# Antibody mutations at the interface with TsaE

The target is the tRNA threonylcarbamoyladenosine biosynthesis protein TsaE from Gammaproteobacteria.

Target sequence: MQIKLRNTEATEAFGAELSRLLPHKCLIFLKGQLGAGKTTLVRGLLRAFGHQGAVKSPTYTLVEEYMSNGRAVIHFDLYRLSDPEELEWIGINDYLDQDAVCLIEWPEMGEGFLPEPDLVLTLSVVGQERNLKVETSNLSVKNFLSSVIKQRHTAIL

Starting antibody Fv and first reference, numbered sequentially along each chain: VH: QVQLVQSGAEVKKPGSSVKVSCKASGGSFSTHGYSWVRQAPGQGLEWMGRILPVLEFTNYAQKFQGRVTITADKSTSTAYMELSSLRSEDTAVYYCAREGEYDGNYPIRFAYWGQGTLVTVSS VL: DIQMTQSPSSVSASVGDRVTITCRASQGNNNRLAWYQQTPGKAPKLLIYAASNLQSGVPSRFSGSGSGTDFTLTISSLQPEDFATYYCQQENNLIITFGPGTKVDIK

Predicted complex (target, then binder):
Amino acid sequence: MQIKLRNTEATEAFGAELSRLLPHKCLIFLKGQLGAGKTTLVRGLLRAFGHQGAVKSPTYTLVEEYMSNGRAVIHFDLYRLSDPEELEWIGINDYLDQDAVCLIEWPEMGEGFLPEPDLVLTLSVVGQERNLKVETSNLSVKNFLSSVIKQRHTAIL
Amino acid sequence: QVQLVQSGAEVKKPGSSVKVSCKASGGSFSTHGYSWVRQAPGQGLEWMGRILPVLEFTNYAQKFQGRVTITADKSTSTAYMELSSLRSEDTAVYYCAREGEYDGNYPIRFAYWGQGTLVTVSS
Amino acid sequence: DIQMTQSPSSVSASVGDRVTITCRASQGNNNRLAWYQQTPGKAPKLLIYAASNLQSGVPSRFSGSGSGTDFTLTISSLQPEDFATYYCQQENNLIITFGPGTKVDIK
């Protein structure tokens, strides 16, 4: 499933709408080049859960944890991961076992040490816009998103 | 100050369609969700569906799926609801409603309402 | 689909009375509940959101409480303008459901 995000405002809005669809425990992979809007999407999601502070990618700290309105969110950035085995060192499985929405930027850097995600979001740059590819193994989320996208595509004919 | 102004009352025959407009002013149009809620005479409120214009996302109550189409025109800051295959049971006041502020405003609630549009379906 | 009930369906009350209206959801909604007031011939007006947050411009005599499946709207001292119908509303996965309403009439 693919959609076009016209600007930063749309990317934040998608993150916010996504927050309304997620179960309490959910693993999300965020893919895309540097500056593609991954952290912008995370900001929209966190703001929708009620987070009021700054949101930046934990590129150097590896992980950032949030608690807002009874929802736990754990944001990873693996960009600077030098060896995937470091994920075992930080106890990645203990984080992923929590009742939380886990968001992993640059999941390819941890290949072999991450479980299958519930959702994969891939951002690519197209001029001033972004293309968002959505892949999900969660049947409820998949069916809902497909229904919403089909309704929009029908109107565009 | 946010205002929602709806199109005027309509009288329709069974089997026809109606399209009601809702023009928004006094705020950002595209980044807030707009819903349509109807109320038959002497009855309660019934949610029909929602659009978020910035994403062109729509979703509908199952009861109206296949008969309702909700659209938005960002250039005129106007949301639309079209209901097809009208029956006498569709006689109601149709409201448009805008969600409260997007940012940090969870859950969905309707902070702003249009004045309502009476649609009468009669033979 | 989440089903909503309201209790009572109607109540007769006098100016100055304390009025309590309850709303029950068929399953928990993580406090995604709002309350509305509607006077005849007018659009609904938002009173309370997120179960207990007072909407801007709403008098402090209105309050909301509850969690899980059971929620309450309280009017601490009924005023003449409060004779109306009150609706609860929940949201779950972008699906909106209104309660059937509670009519508050003058005694």
């Amino acid at each position: 499933m693919q959609i076009k995000l016209r600007n930063t405002e749309a990317t934040e809005a998608f993150g916010a709408e996504l927050s309304r669809l997620l179960p309490h425990k959910c693993l999300i992979f965020l893919k895309g080049q540097l500056g593609a809007g991954k952290t912008t999407l995370v900001r929209g999601l966190l703001r929708a859960f009620g987070h009021q502070g700054a949101v930046k990618s934990p590129t150097y700290t590896l992980v950032e944890e949030y608690m807002s309105n009874g929802r736990a969110v754990i944001h990873f950035d693996l960009y600077r991961l030098s060896d995937p085995e470091e994920l075992e060192w930080i106890g990645i499985n203990d984080y992923l076992d929590q009742d939380a929405v886990c968001l992993i930027e640059w999941p390819e850097m941890g290949e072999g040490f991450l479980p299958e995600p519930d959702l994969v979001l891939t951002l690519s740059v197209v001029g001033q816009e972004r293309n968002l590819k959505v892949e999900t193994s969660n049947l409820s989320v998949k069916n809902f998103l497909s229904s919403v996208i089909k309704q929009r595509h029908t109107a565009i004919l | 100050q946010v205002q929602l102004v709806q199109s005027g009352a309509e009288v329709k025959k069974p089997g026809s369609s109606v399209k009601v407009s809702c023009k928004a002013s006094g705020g950002s149009f595209s980044t807030h969700g707009y819903s349509w809620v109807r109320q038959a005479p002497g009855q309660g409120l019934e949610w029909m569906g929602r659009i978020l214009p910035v994403l062109e996302f729509t979703n509908y109550a199952q009861k109206f799926q296949g008969r309702v189409t909700i659209t938005a025109d960002k250039s005129t800051s106007t949301a639309y609801m079209e209901l097809s295959s009208l029956r006498s049971e569709d006689t109601a006041v149709y409201y448009c409603a805008r969600e409260g502020e997007y940012d940090g405003n969870y859950p969905i609630r309707f902070a702003y309402w249009g004045q309502g549009t009476l649609v009468t379906v009669s033979s | 689909d989440i089903q909503m009930t309201q209790s009572p369906s109607s109540v007769s009350a006098s100016v100055g009375d304390r009025v309590t209206i309850t709303c029950r959801a068929s399953q928990g909604n993580n406090n995604r509940l709002a309350w509305y007031q509607q006077t005849p011939g007018k659009a609904p007006k938002l009173l309370i959101y997120a179960a207990s947050n007072l909407q801007s411009g709403v008098p402090s005599r209105f309050s909301g409480s509850g969690s899980g499946t059971d929620f309450t709207l309280t009017i601490s001292s009924l005023q003449p303008e409060d004779f109306a119908t009150y609706y609860c509303q929940q949201e779950n996965n972008l699906i909106i459901t209104f309660g059937p309403g509670t009519k508050v009439d003058i005694k």

All structures and binding effects described here were predicted by computation, not measured.

## 1. Heavy Leu55 to Met and heavy Thr58 to Val

In CDR-H2, heavy Leu55 packed against target Ala10, Ala13 and Phe14 and made a backbone hydrogen bond to Arg152. Heavy Thr58 hydrogen-bonded to target Gln151. Changing them to Met and Val was predicted to leave binding about the same, so the reference stayed.

Met kept the packing and reached target Leu5 and Phe144, but lost the bond to Arg152. Val packed on target Gln151 and made a backbone hydrogen bond to Ser147. Gains and losses may have balanced.

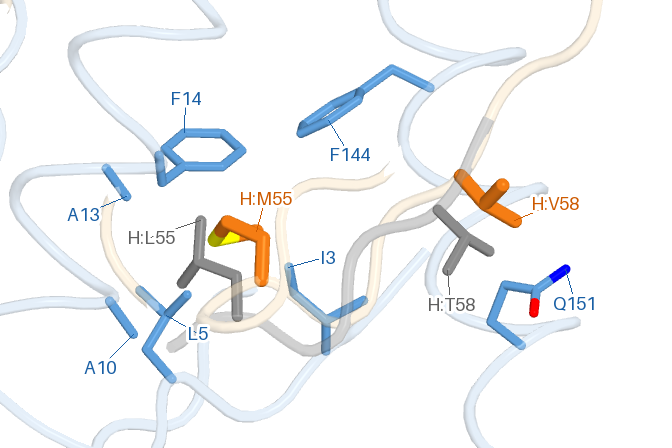
Heavy Leu55 to Met and Thr58 to Val near target Ala10, Ala13, Phe14 and Gln151, with old side chains gray, new ones orange and target residues blue. These views use one predicted model apiece and draw its polar contacts as dashes; a bond that most other predictions lack is treated as absent in the text.

## 2. Heavy Phe57 to Gln

Heavy Phe57, in CDR-H2, lay against target Ile3, Phe14 and Val148. Its mutation to Gln was predicted to destabilize the complex severely and was dropped.

No reliable pose emerged. A polar amide is probably a poor substitute for a ring covering such hydrophobic residues.

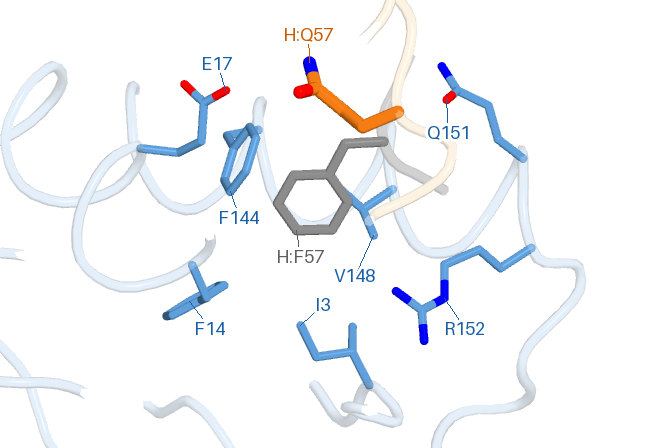
Heavy Phe57 to Gln, with target Ile3, Phe14 and Val148.

## 3. Heavy Ser28 to His

This design placed His at heavy Ser28, a CDR-H1 residue with no persistent target contact. It was expected neither to help nor to hurt, and Ser remained.

His made no lasting contact either, suggesting that the position lay outside the interface.

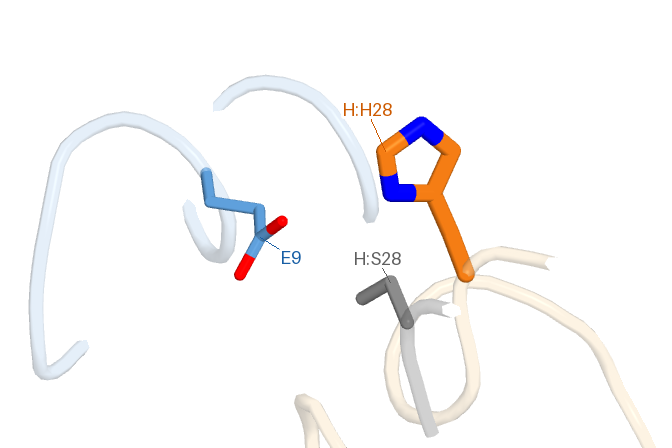
Heavy Ser28 to His, with target Glu9.

## 4. Heavy Thr31 to Ile and light Asn93 to Lys

Heavy Thr31 in CDR-H1 rested on target Glu9, while light Asn93 in CDR-L3 grazed target Arg20 and Leu21. Introducing Ile and Lys, respectively, was expected to enhance affinity, and this design became the reference.

Ile still packed on Glu9, and Lys added only a glancing contact with target Ser140. Elsewhere, heavy Tyr102 gained packing on target Glu12 and light Leu94 left target Phe144. Ile may suit the nonpolar stem of Glu9, but neither mutation can be credited separately.

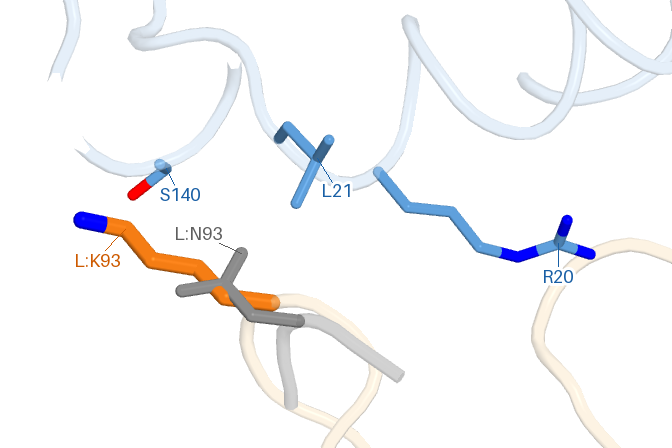
Light Asn93 to Lys, with target Arg20, Leu21 and Ser140.

## 5. Heavy Leu55 to Phe, Tyr102 to Ser and Tyr106 to Pro

Heavy Leu55 sat on target Ala10, Ala13 and Phe14. In CDR-H3, heavy Tyr102 hydrogen-bonded to the target backbone at Glu12 and Ala13 and packed there and on Ala16, while heavy Tyr106 touched target Ala48 and Phe49. Mutating them to Phe, Ser and Pro was predicted to diminish binding sharply. The reference was retained.

The complex could not be modelled with confidence. Crowding by Phe, the loss of two rings or a proline-constrained loop could each have contributed.

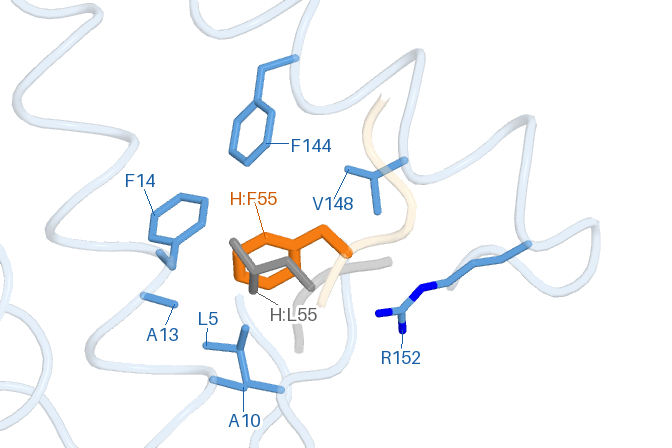
Heavy Leu55 to Phe, with target Ala10, Ala13 and Phe14.

## 6. Light Leu94 to Tyr

Light Leu94, in CDR-L3, packed against target Arg20 and Leu21. Tyr here was expected to hurt, so Leu stayed.

Tyr kept those contacts and added packing and hydrogen bonds with target Glu17. However, heavy Tyr102 lost its hold on target Glu12, and heavy Asp103 lost its salt bridge to target Arg47. The larger side chain may have shifted the antibody, gaining locally at the expense of CDR-H3.

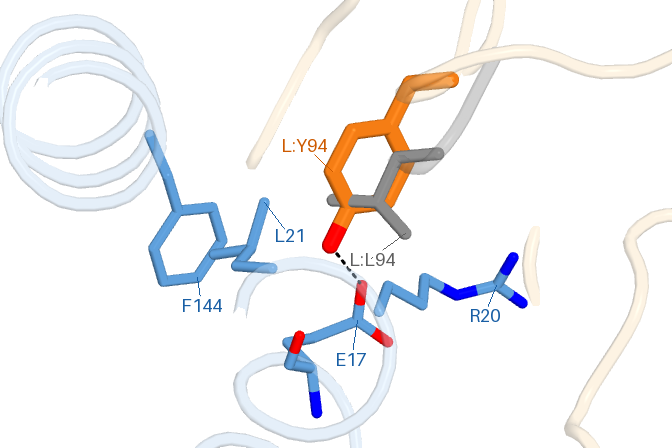
Light Leu94 to Tyr, with target Glu17, Arg20 and Leu21.

## 7. Heavy Tyr102 to Ile

Heavy Tyr102, lying along the target helix at Glu12, Ala13 and Ala16, became Ile. Affinity was expected to change little, and the mutation was not kept.

Ile touched only Ala16 and lost the hydrogen bonds to the target backbone. Those bonds were apparently dispensable with a hydrophobic side chain in place.

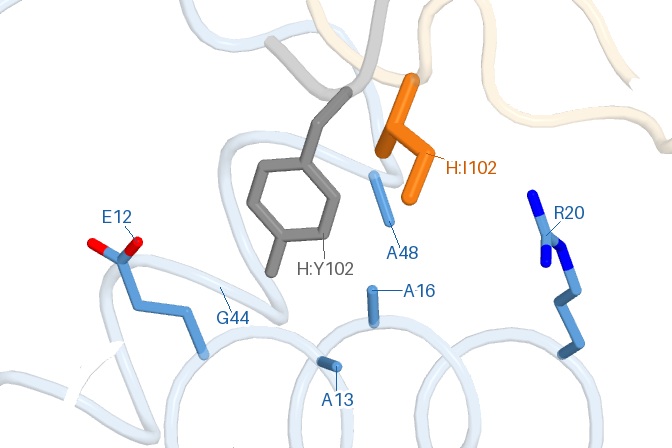
Heavy Tyr102 to Ile, with target Glu12, Ala13 and Ala16.

## 8. Heavy Leu52 to Val, Leu55 to Phe and Tyr106 to Glu

Heavy Leu52 in CDR-H2 packed on target Glu17, heavy Leu55 on target Ala10, Ala13 and Phe14, and heavy Tyr106 on target Ala48 and Phe49. With Val, Phe and Glu in their places, the complex was predicted to be greatly destabilized, and the design was set aside.

No dependable pose was found. As in design 5, Phe55 accompanied the loss of Tyr106, so their effects could not be separated.

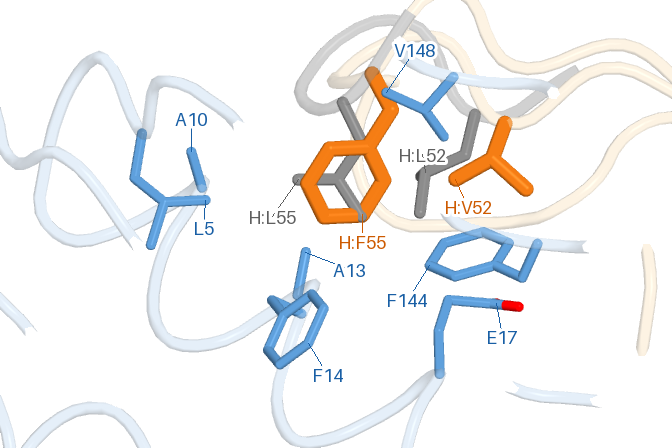
Heavy Leu52 to Val and Leu55 to Phe, with target Ala13, Phe14 and Glu17.

## 9. Heavy Ile31 to His and heavy Glu56 to Asp

Heavy Ile31 touched target Glu9, and heavy Glu56 in CDR-H2 formed salt bridges with target Arg6 and Arg152. Switching to His and Asp was predicted to have little net effect on binding, leaving the reference unchanged.

His stayed on Glu9. The shorter Asp held Arg152 but no longer reached Arg6. Heavy Thr58 also lost its bond to target Gln151, and heavy Tyr102 its contacts with target Glu12. Why these losses were tolerated was unclear.

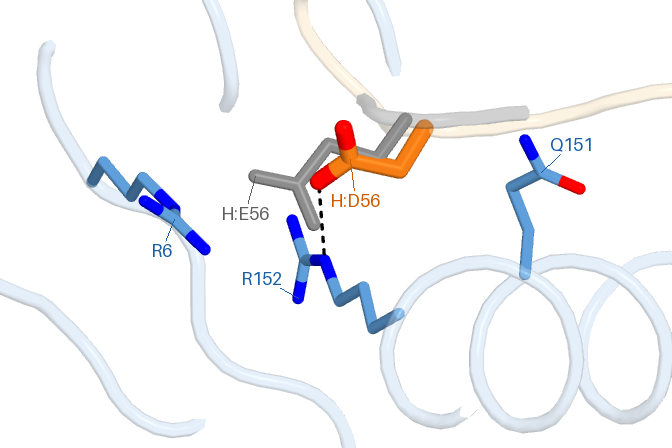
Heavy Glu56 to Asp, with target Arg6 and Arg152.

## 10. Heavy Ile31 to His

Here the mutation of heavy Ile31, the neighbor of target Glu9, to His was made alone. It was expected to reduce affinity, and Ile was retained.

His again packed on Glu9, so the contacts did not explain the decline. Asp56 may have offset this cost in design 9, though it was never tested alone.

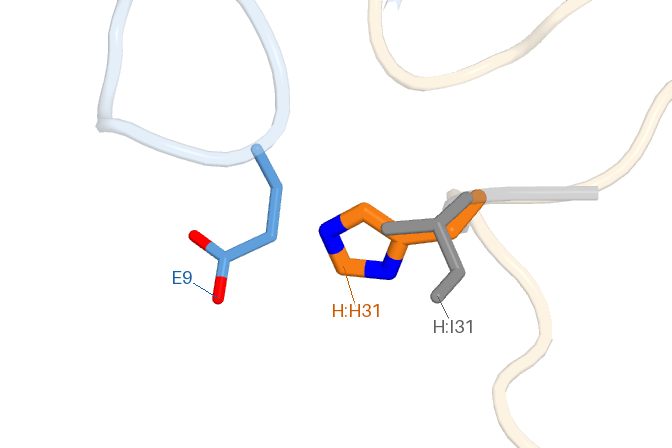
Heavy Ile31 to His, with target Glu9.

## 11. Heavy Leu52 to Asp and heavy Tyr106 to Trp

Heavy Leu52, against target Glu17, became Asp, and heavy Tyr106, against target Ala48 and Phe49, became Trp. The pair was expected to hurt badly and was discarded.

The modelled pose was unreliable. Asp may have been repelled by Glu17, or Trp may have been too bulky.

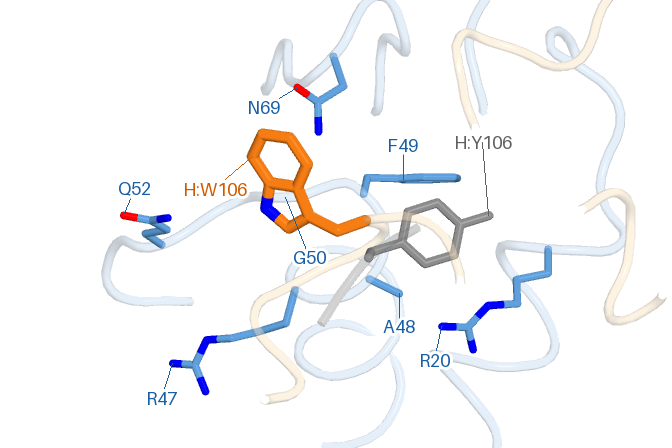
Heavy Tyr106 to Trp laid onto the earlier design's pose, with target Ala48, Phe49 and Asn69.

## 12. Light Asn30 to Asp

Light Asn30 in CDR-L1 packed against and hydrogen-bonded to target His24. Mutation to Asp was predicted to stabilize the complex, giving a new reference.

Asp preserved both interactions and added a salt bridge to target Arg71. It probably supplied a complementary charge with almost no change of shape, in a region where light Arg32 placed a like charge near Arg71.

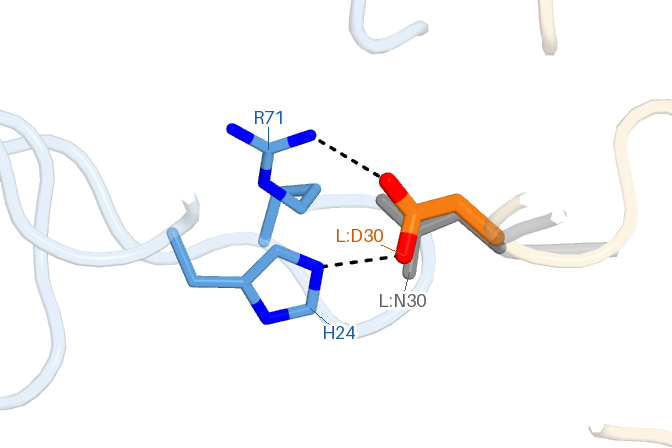
Light Asn30 to Asp, with target His24 and Arg71.

## 13. Heavy Pro107 to Gly, light Leu33 to Phe and light Asn92 to Leu

Heavy Pro107 in CDR-H3 only brushed target Arg20. Light Leu33 in CDR-L1 and Asn92 in CDR-L3 had no stable target contacts. Changing them to Gly, Phe and Leu was predicted to boost binding, and all three were carried forward.

Gly brushed target Ala48, and the new light-chain residues stayed off the target. The gains appeared elsewhere: heavy Tyr102 packed on Ala48, heavy Asp103 packed on target Arg47, and heavy Gly104 formed a backbone-to-backbone hydrogen bond with Arg47. CDR-H3 may have settled more closely, although no mutation was isolated as the cause.

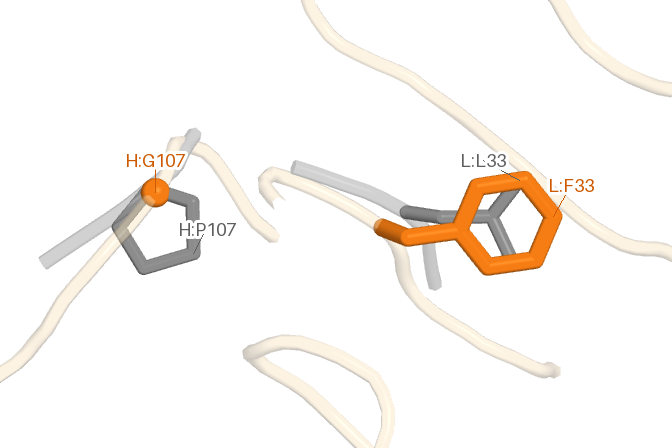
Heavy Pro107 to Gly and light Leu33 to Phe, with no target residue close enough to be drawn.

## 14. Heavy Tyr106 to Pro and heavy Ile108 to Leu

Heavy Tyr106 now lay against target Phe49 and Asn69, and nearby heavy Ile108 against target Arg20. Replacing them with Pro and Leu was expected to reduce affinity greatly, so the reference stood.

Leu kept the Arg20 contact, but Pro made no lasting contact. Heavy Tyr102 reached target Arg20 and heavy Asp103 made a backbone hydrogen bond to target Asn69, yet Asp103 lost its packing on Arg47. Heavy Leu55 and Glu56 also lost target Phe14 and Arg6, respectively. A reshaped CDR-H3 may have disturbed the wider interface.

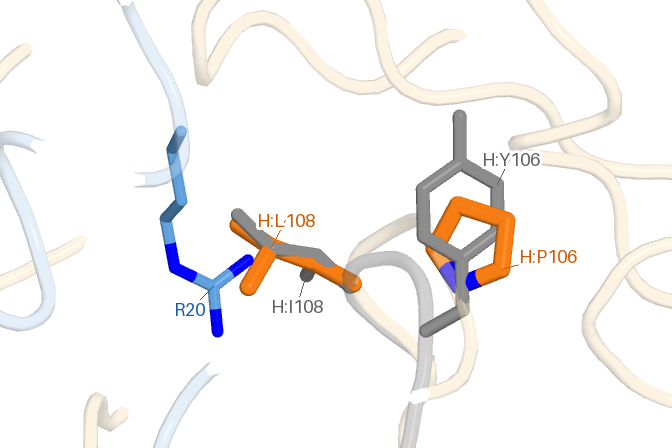
Heavy Tyr106 to Pro and Ile108 to Leu near target Arg20, with the old binder laid onto the new pose.

## What the predictions favor against TsaE

Design 13 was best overall, with a confidently modelled interface and far stronger predicted binding than the start. It carried heavy Ile31 and Gly107 and light Asp30, Phe33, Leu92 and Lys93.

Final sequence: VH: QVQLVQSGAEVKKPGSSVKVSCKASGGSFSIHGYSWVRQAPGQGLEWMGRILPVLEFTNYAQKFQGRVTITADKSTSTAYMELSSLRSEDTAVYYCAREGEYDGNYGIRFAYWGQGTLVTVSS VL: DIQMTQSPSSVSASVGDRVTITCRASQGNDNRFAWYQQTPGKAPKLLIYAASNLQSGVPSRFSGSGSGTDFTLTISSLQPEDFATYYCQQELKLIITFGPGTKVDIK

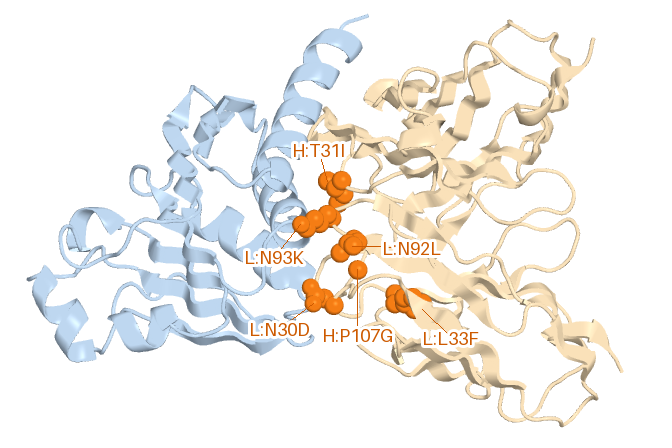
The whole final complex, with the target pale blue, the binder pale orange and side chains that differ from the start as orange spheres.

The predictions favor a hydrophobic CDR-H2: Leu, or possibly Met, at heavy 55 against target Ala10, Ala13 and Phe14, and Phe at heavy 57, which ended against target Phe144, Ser147 and Val148. They also favor complementary charges. Light Asp30 with target Arg71 was the clearest case. Heavy Glu56 paired with target Arg6 and Arg152, heavy Asp103 with target Arg47, light Glu91 with target Arg20, and heavy Arg50 with target Glu17. In CDR-H3, heavy 102 accepted Tyr or Ile, and the best design had Tyr106 beside Gly107.

The predictions argue against Gln at heavy 57, Tyr at light 94 and, on its own, His at heavy 31. Every design that replaced heavy Tyr106 or Leu52, or put Phe at heavy 55, fared much worse, but always alongside other mutations, so those cautions are less certain.